# Designing a minibinder for Vibrio serine O-acetyltransferase

The target is serine O-acetyltransferase from Vibrio.

Target sequence: MKSILQIIRLSLSMLFTGDPSKLLEKRIILMRLYRSINLDWFARKVQRQIYRKHHCDISRKAQIGHGFSVGHAVSIVIGGEAVIGDNVIIFQNVTLGGPHKDRTGMPTIGNNVIIYSGAVAVGDITIGDNVMIGANAVVTKDVPADTVVVGHNRFVQKSSMR

Starting binder: MSKKKKDDDDEDEEEQQEIVKKFEKNPELKEVLKEVKKLLKKKMKGFGDEGKRQIKKNARIILRIALKIIKILEKGDDDDDDDDDDD

Backbone model:
């Protein structure tokens, strides 16, 4: 009964939600509420709505904690084995994906993580609490808590390319 | 007003009354229905008549889906007949 009341309240609030990022966040919560009461068919319908309306591919099987927020609600991919902690913020064009063939597992992301636009985290890796992942960073290895993963600039002199 | 539009309004009212009746049978659902009515009255300010009608229709769909979910969960929870009183 408590989950049904939450589904009603959330669905009604969505009727008056105009901001695409807030609407996506609410759809993600709704999708997970359906999963929590074993209504996979309803969760799957919400997943398809997320794809059609936000152009995001967010699996209903992903575990996503409380306080999840989205900076720009477009082109986000979250695989079904991904685990995301509380108070995580992600931006547009972020991929939390699976490994190549012959492997299972997707990223496990801790609490209070910020993942900037275009970043890619793939494989069975752990990203610790309070991490910031810079824009367009490609993360394929574990990240310790309380760190910043940066993209980097590489400058090559034209005269040194001999 | 067209006859088709009047017939649609009558069907909408009949649907709403059916949903309200089912929600009033359970104290928790009755409280949610009060919340729904208050939210809709507050949030529909500034909408035109057709906009308000569409919002009310969408709200009814949400409540009807909730009733369907409740029925599904009750069937899964208690599908053997505990009919100790059919009055």
């Amino acid at each position: 009964m408590k989950s049904i009341l939450q589904i009603i309240r959330l669905s009604l609030s969505m009727l008056f939600t105009g901001d695409p990022s807030k609407l996506l966040e609410k759809r993600i919560i709704l999708m997970r509420l359906y999963r929590s009461i074993n209504l996979d068919w309803f969760a799957r319908k919400v997943q398809r709505q997320i794809y059609r309306k936000h152009h995001c591919d967010i699996s209903r099987k992903a575990q996503i904690g409380h306080g999840f927020s989205v900076g720009h609600a477009v082109s986000i991919v979250i695989g079904g084995e991904a685990v995301i902690g509380d108070n995580v913020i992600i931006f547009q064009n972020v991929t939390l994906g699976g490994p190549h063939k012959d492997r299972t597992g997707m990223p496990t992301i801790g609490n209070n993580v910020i993942i900037y636009s275009g970043a890619v985290a793939v494989g069975d890796i752990t990203i610790g609490d309070n991490v910031m992942i810079g824009a367009n960073a490609v993360v394929t290895k574990d990240v310790p808590a309380d760190t910043v993963v940066v993209g980097h600039n590489r400058f090559v002199q034209k005269s040194s390319m001999r | 007003m067209s006859k088709k539009k009047k017939d649609d309004d009558d069907e909408d009212e009949e649907e709403q009354q059916e949903i309200v009746k089912k929600f009033e049978k359970n104290p928790e659902l009755k409280e949610v229905l009060k919340e729904v009515k208050k939210l809709l009255k507050k949030k529909m300010k500034g909408f035109g008549d057709e906009g308000k009608r569409q919002i009310k229709k969408n709200a009814r769909i949400i409540l009807r889906i909730a009733l369907k979910i409740i029925k599904i969960l009750e069937k899964g929870d208690d599908d053997d007949d505990d009919d100790d009183d059919d009055d």

All structures and binding changes here come from a computational model assessing predicted interfaces, not from measurement.

## Trial 1

Problem: The starting binder is the first template. What do the substitutions F23L, L40K and I55H, in helices 1, 2 and 3 respectively, do to it?

Solution: Predicted affinity decreases sharply, and the variant cannot be placed reliably. In the template, L40 and I55 both press against target F16, while F23 grazes target I8. Polar side chains probably suit the F16 ring poorly, though no substitution is tested alone.

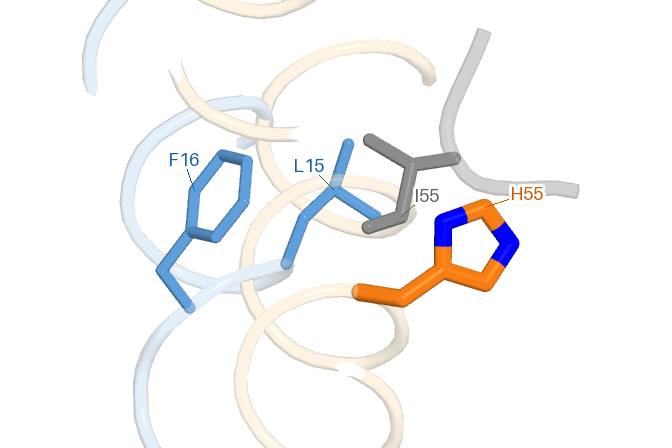
Binder I55H beside target L15 and F16, with the old side chain gray, the new one orange and target residues blue. Each close-up shows one of several predicted models, with close polar atoms joined by dashes; some don't hold up in repeat predictions, and the text doesn't count them.

## Trial 2

Problem: How does the template respond to V32L and K43D in helix 2, with I72N in helix 3?

Solution: There is a large decrease in predicted affinity, with no dependable binding mode. Binder V32 originally meets target L5 and I8, while K43 and I72 lie against target F16 and F42, respectively. Short, polar aspartate and asparagine may offer those rings too little hydrocarbon surface.

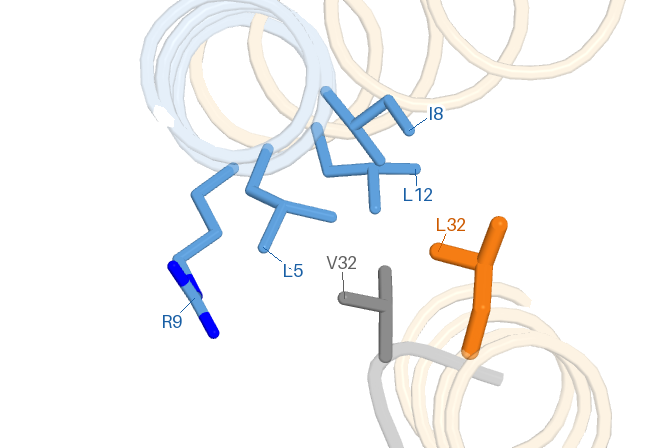
Binder V32L, overlaid on the template's pose, near target L5, I8, R9 and L12.

## Trial 3

Problem: What follows from V32E in helix 2, plus N58L and I69V in helix 3?

Solution: Predicted affinity decreases steeply, leaving the new contacts uncertain. Glutamate would bring a charge beside nonpolar target L5 and I8. Valine shortens I69, which spans target I4, Y34, L39 and F42. Either could hurt, as could altering N58 beside target L15.

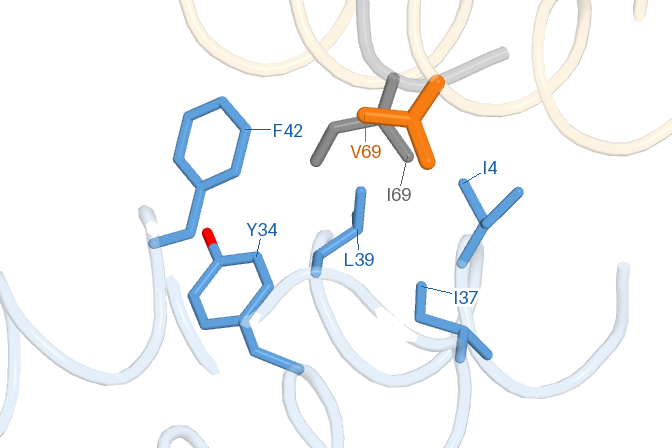
Binder I69V with target I4, Y34, I37, L39 and F42.

## Trial 4

Problem: What happens when helix 2 takes L29Y, E35A and V36K together?

Solution: The decrease in predicted affinity is large, and the binder's placement is unresolved. Alanine cannot keep the salt bridge from E35 to target R9, and lysine puts a charge where V36 meets target L12. Both are plausible costs, whereas L29 only skims target M1 and L5.

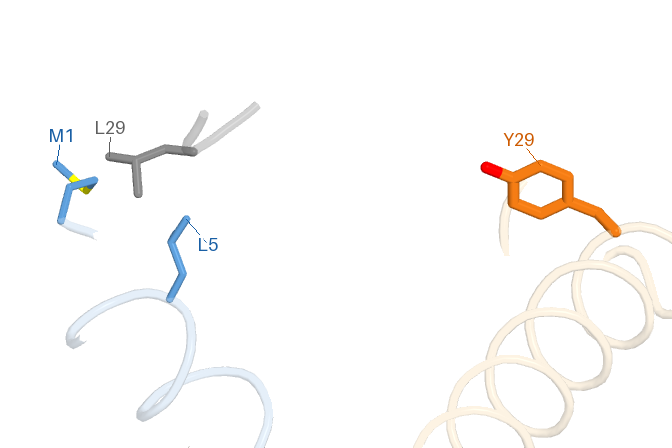
Binder L29Y, overlaid on the template's pose, near target M1 and L5.

## Trial 5

Problem: How do V32F in helix 2 and A66P and I72F in helix 3 fare?

Solution: They greatly decrease predicted affinity, and no trustworthy complex emerges. Binder A66 sits against target I8, and proline, which lacks a backbone amide hydrogen, may distort the helix there. The effects of the phenylalanines cannot be separated from this.

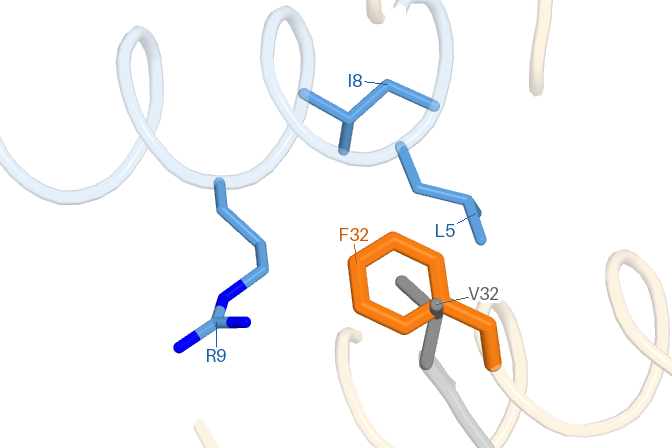
Binder V32F with target L5, I8 and R9.

## Trial 6

Problem: What is the effect of E28Q and L29F in helix 2, with N58D in helix 3?

Solution: Predicted affinity decreases. Binder Q28 gains packing and a hydrogen bond to the backbone of target M1, and D58 still meets target L15. However, F29 makes no lasting contact and binder V32 loses target L5. New contacts from binder E31 to target L5 and binder F47 to target F16 apparently do not compensate.

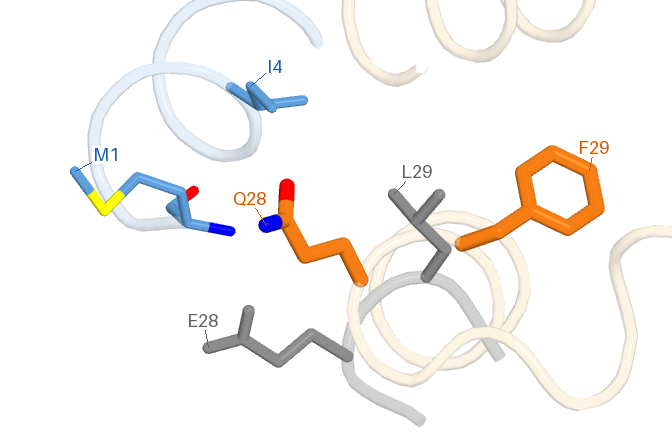
Binder E28Q and L29F near target M1 and I4, with the template overlaid on the new pose.

## Trial 7

Problem: What if E28Q comes with E35D in helix 2 and I55Q in helix 3?

Solution: A steep decrease in predicted affinity follows, without a reliable structure of the complex. Aspartate keeps the charge of E35 but may be too short to reach target R9. Glutamine also puts a polar group where I55 covers target F16.

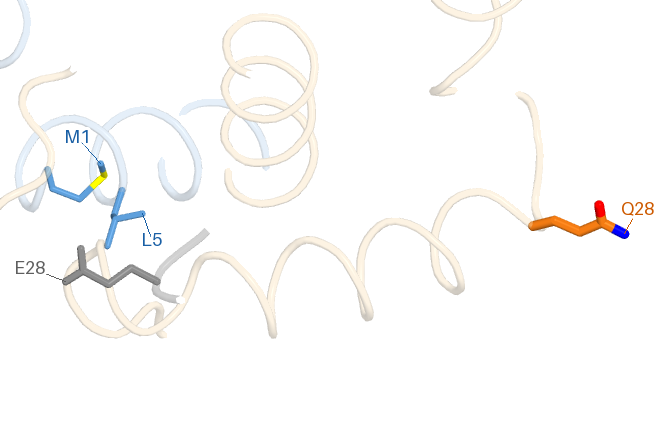
Binder E28Q, overlaid on the template's pose, near target M1 and L5.

## Trial 8

Problem: How does E28Q fare alongside K43V in helix 2 and I62A in helix 3?

Solution: Predicted affinity decreases greatly, and the binding geometry is uncertain. In the template, I62 nestles among target I8, S11, L12 and L15, so alanine probably leaves a central gap. Valine may also lack the reach of K43 toward target F16.

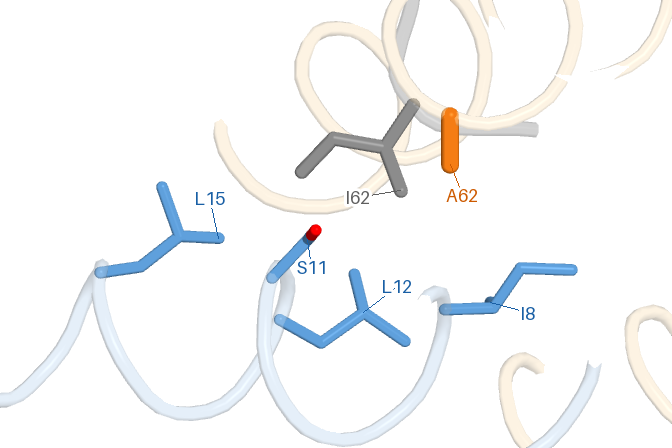
Binder I62A with target I8, S11, L12 and L15.

## Trial 9

Problem: What comes of V36Y in helix 2, with I69L and L73M in helix 3?

Solution: This combination decreases predicted affinity. Binder Y36 and M73 retain target L12 and I4, respectively, but L69 keeps only target Y34 and F42, losing I4 and L39. Isoleucine's shape may fit this patch better, although contacts gained elsewhere complicate that reading.

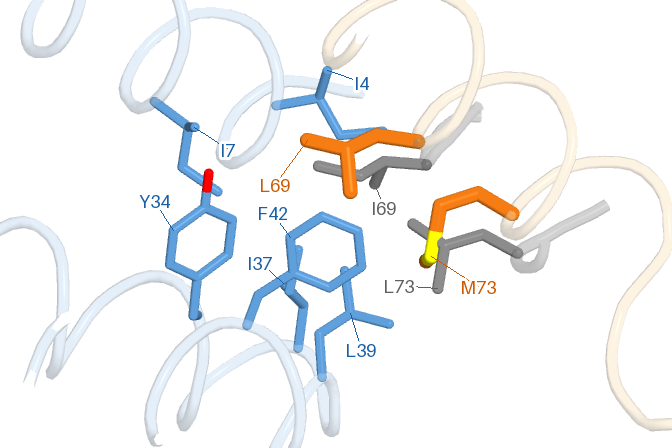
Binder I69L and L73M with target I4, Y34, L39 and F42.

## Trial 10

Problem: What do L29N and K43R in helix 2 do together with I55M in helix 3?

Solution: Predicted affinity decreases sharply, with no credible placement of the binder. Arginine and methionine are fairly conservative replacements beside target F16, and L29 touches the target only lightly. The contacts offer no clear explanation.

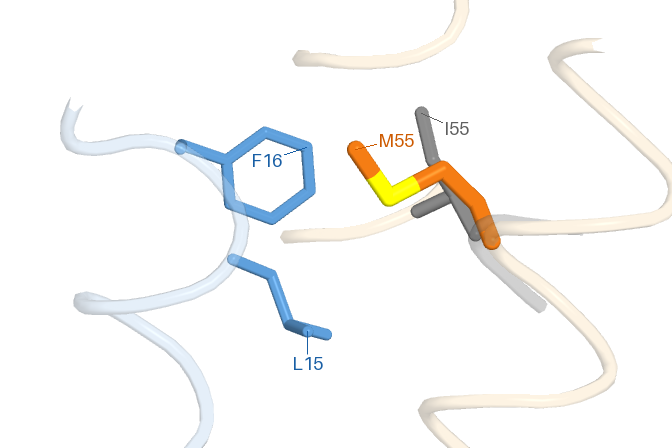
Binder I55M beside target L15 and F16.

## Trial 11

Problem: How does the template take E28H in helix 2, plus I65E and I70L in helix 3?

Solution: Its predicted affinity decreases. Binder H28 remains marginal, while L70 merely brushes target M1 and I4, where I70 rested firmly on I4. Binder E65 brings a charge near target F42. Looser packing and the misplaced charge may both contribute.

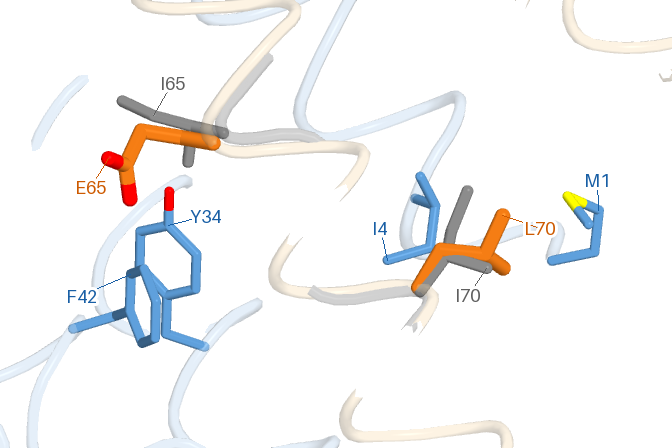
Binder I70L and I65E with target M1, I4, Y34 and F42.

## Trial 12

Problem: What results from E28L and V32Q in helix 2, with I55L in helix 3?

Solution: The result is a large decrease in predicted affinity. Binder L28 settles against target M1 and L55 retains target F16, but Q32 holds target L5 without I8. The salt bridge from binder E35 to target R9 disappears, as does the contact from binder L40 to target F16, suggesting that helix 2 sits less well.

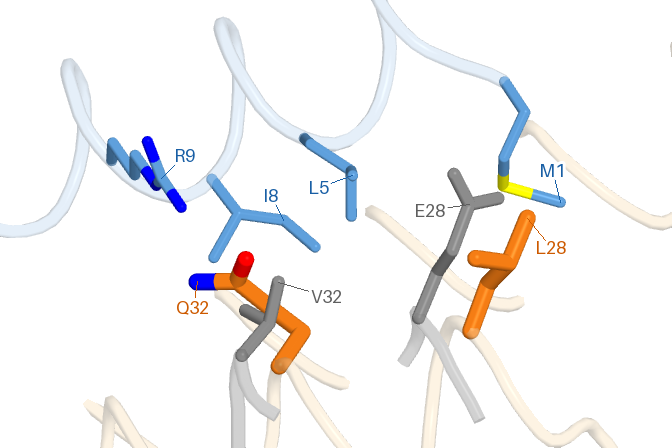
Binder V32Q and E28L with target M1, L5, I8 and R9.

## Trial 13

Problem: What happens with N58K and I65L in helix 3, and D84F in the tail loop?

Solution: Predicted affinity increases, and this variant becomes the template. Binder I65 only grazed target Y34 and F42, whereas L65 rests against F42. Binder K58 keeps the contact with target L15, and position 84 has no steady partner before or after. Better coverage of the F42 ring is a plausible cause, but it is not isolated.

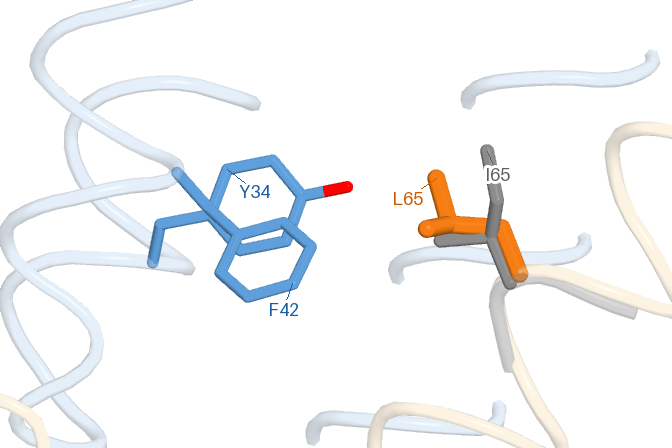
Binder I65L beside target Y34 and F42.

## Trial 14

Problem: How does this template respond to V32F in helix 2, A66G in helix 3 and D82V in the tail?

Solution: The substitutions increase predicted affinity, and all three join the template. Binder F32 keeps target L5 and I8 and adds R9. Binder G66 only skims target I4 and I8, and V82 has no stable contact. Elsewhere, binder M44 gains target F16 and binder I70 gains target M1, while binder F23 loses target I8.

The larger ring may help by covering more surface. Its acceptance here suggests that the trouble in trial 5 involved its companions, A66P or I72F.

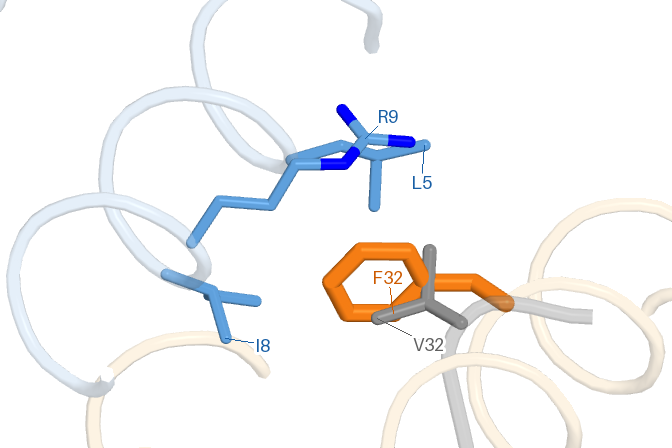
Binder V32F with target L5, I8 and R9.

## Trial 15

Problem: What is the effect of binder L39W in helix 2, I69A in helix 3 and D80E in the tail?

Solution: Predicted affinity is essentially unchanged, so the template stays. Binder W39 reaches target L12, S13 and F16, where leucine had no consistent contact. Meanwhile, A69 keeps only target F42, and E80 just brushes target W41. A gain on one helix may offset a loss on the other.

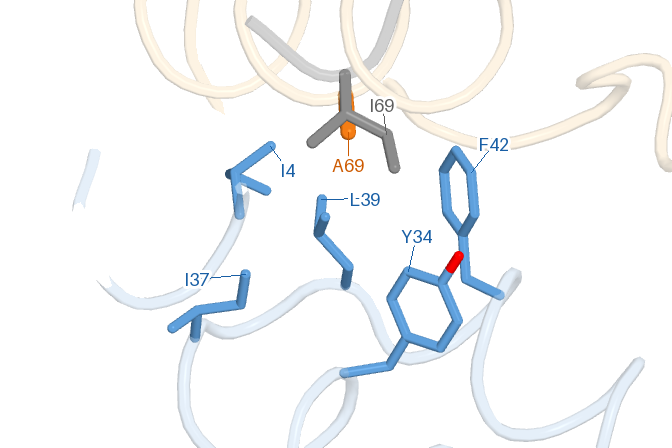
Binder I69A with target I4, Y34, I37, L39 and F42.

## Trial 16

Problem: What follows from F32N in helix 2, with D80N and F84E in the tail?

Solution: Predicted affinity decreases. Binder N32 retains target L5 but loses I8 and R9, and binder L29 leaves target M1. In the current template F84 lies against target W41, which E84 hardly reaches, and position 80 stays unengaged. Losing either aromatic side chain could explain the decrease.

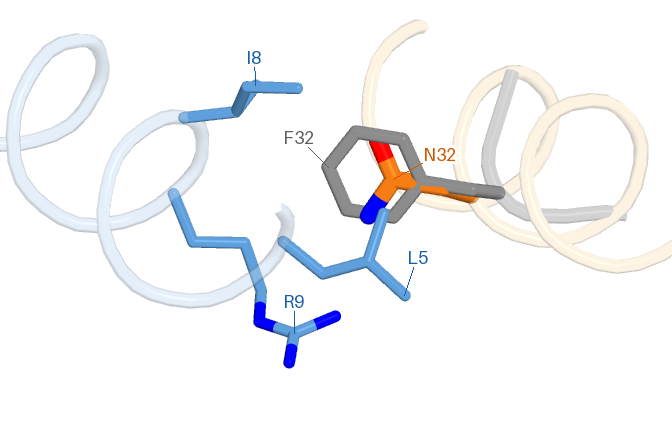
Binder F32N with target L5, I8 and R9.

## What the predictions favor

The best design overall comes from trial 14 and carries V32F, N58K, I65L, A66G, D82V and D84F. Its interface is confidently modelled, and its predicted affinity exceeds that of the start.

Final binder: MSKKKKDDDDEDEEEQQEIVKKFEKNPELKEFLKEVKKLLKKKMKGFGDEGKRQIKKKARIILRLGLKIIKILEKGDDDDDVDFDDD

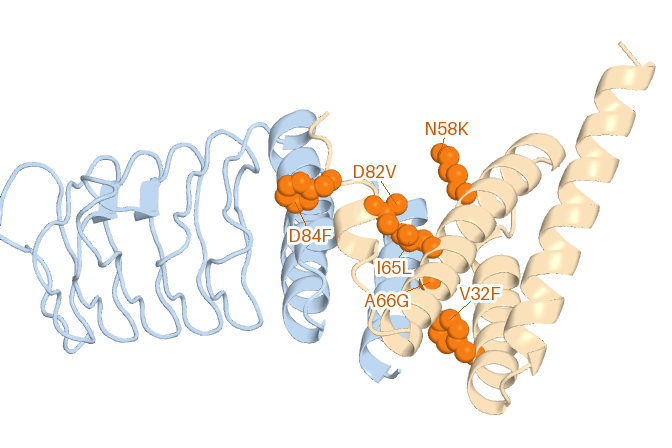
The final complex, with the target pale blue, the binder pale orange and side chains that differ from the start as orange spheres.

The predictions favor broad nonpolar coverage of the target helix running from I4 to F16. Binder I62 sits at the center, with an aromatic F32 over target L5, I8 and R9, and a compact V36 on target L12. Binder L40, M44, I55 and the long chain of K43 surround target F16, while K58 meets target L15. Binder E35 supplies the salt bridge to target R9.

Around target I4, Y34, L39 and F42, the favored side chains are aliphatic: binder L65, I69, I70, I72 and L73. In the tail, F84 meets target W41, and D87 makes a backbone hydrogen bond to target R48.

Because the substitutions came in groups, each preference is an inference. The predictions argue against polar residues at binder positions 32 and 55, charges at 36, 40 and 65, shortening E35, K43 or I62, and proline within helix 3.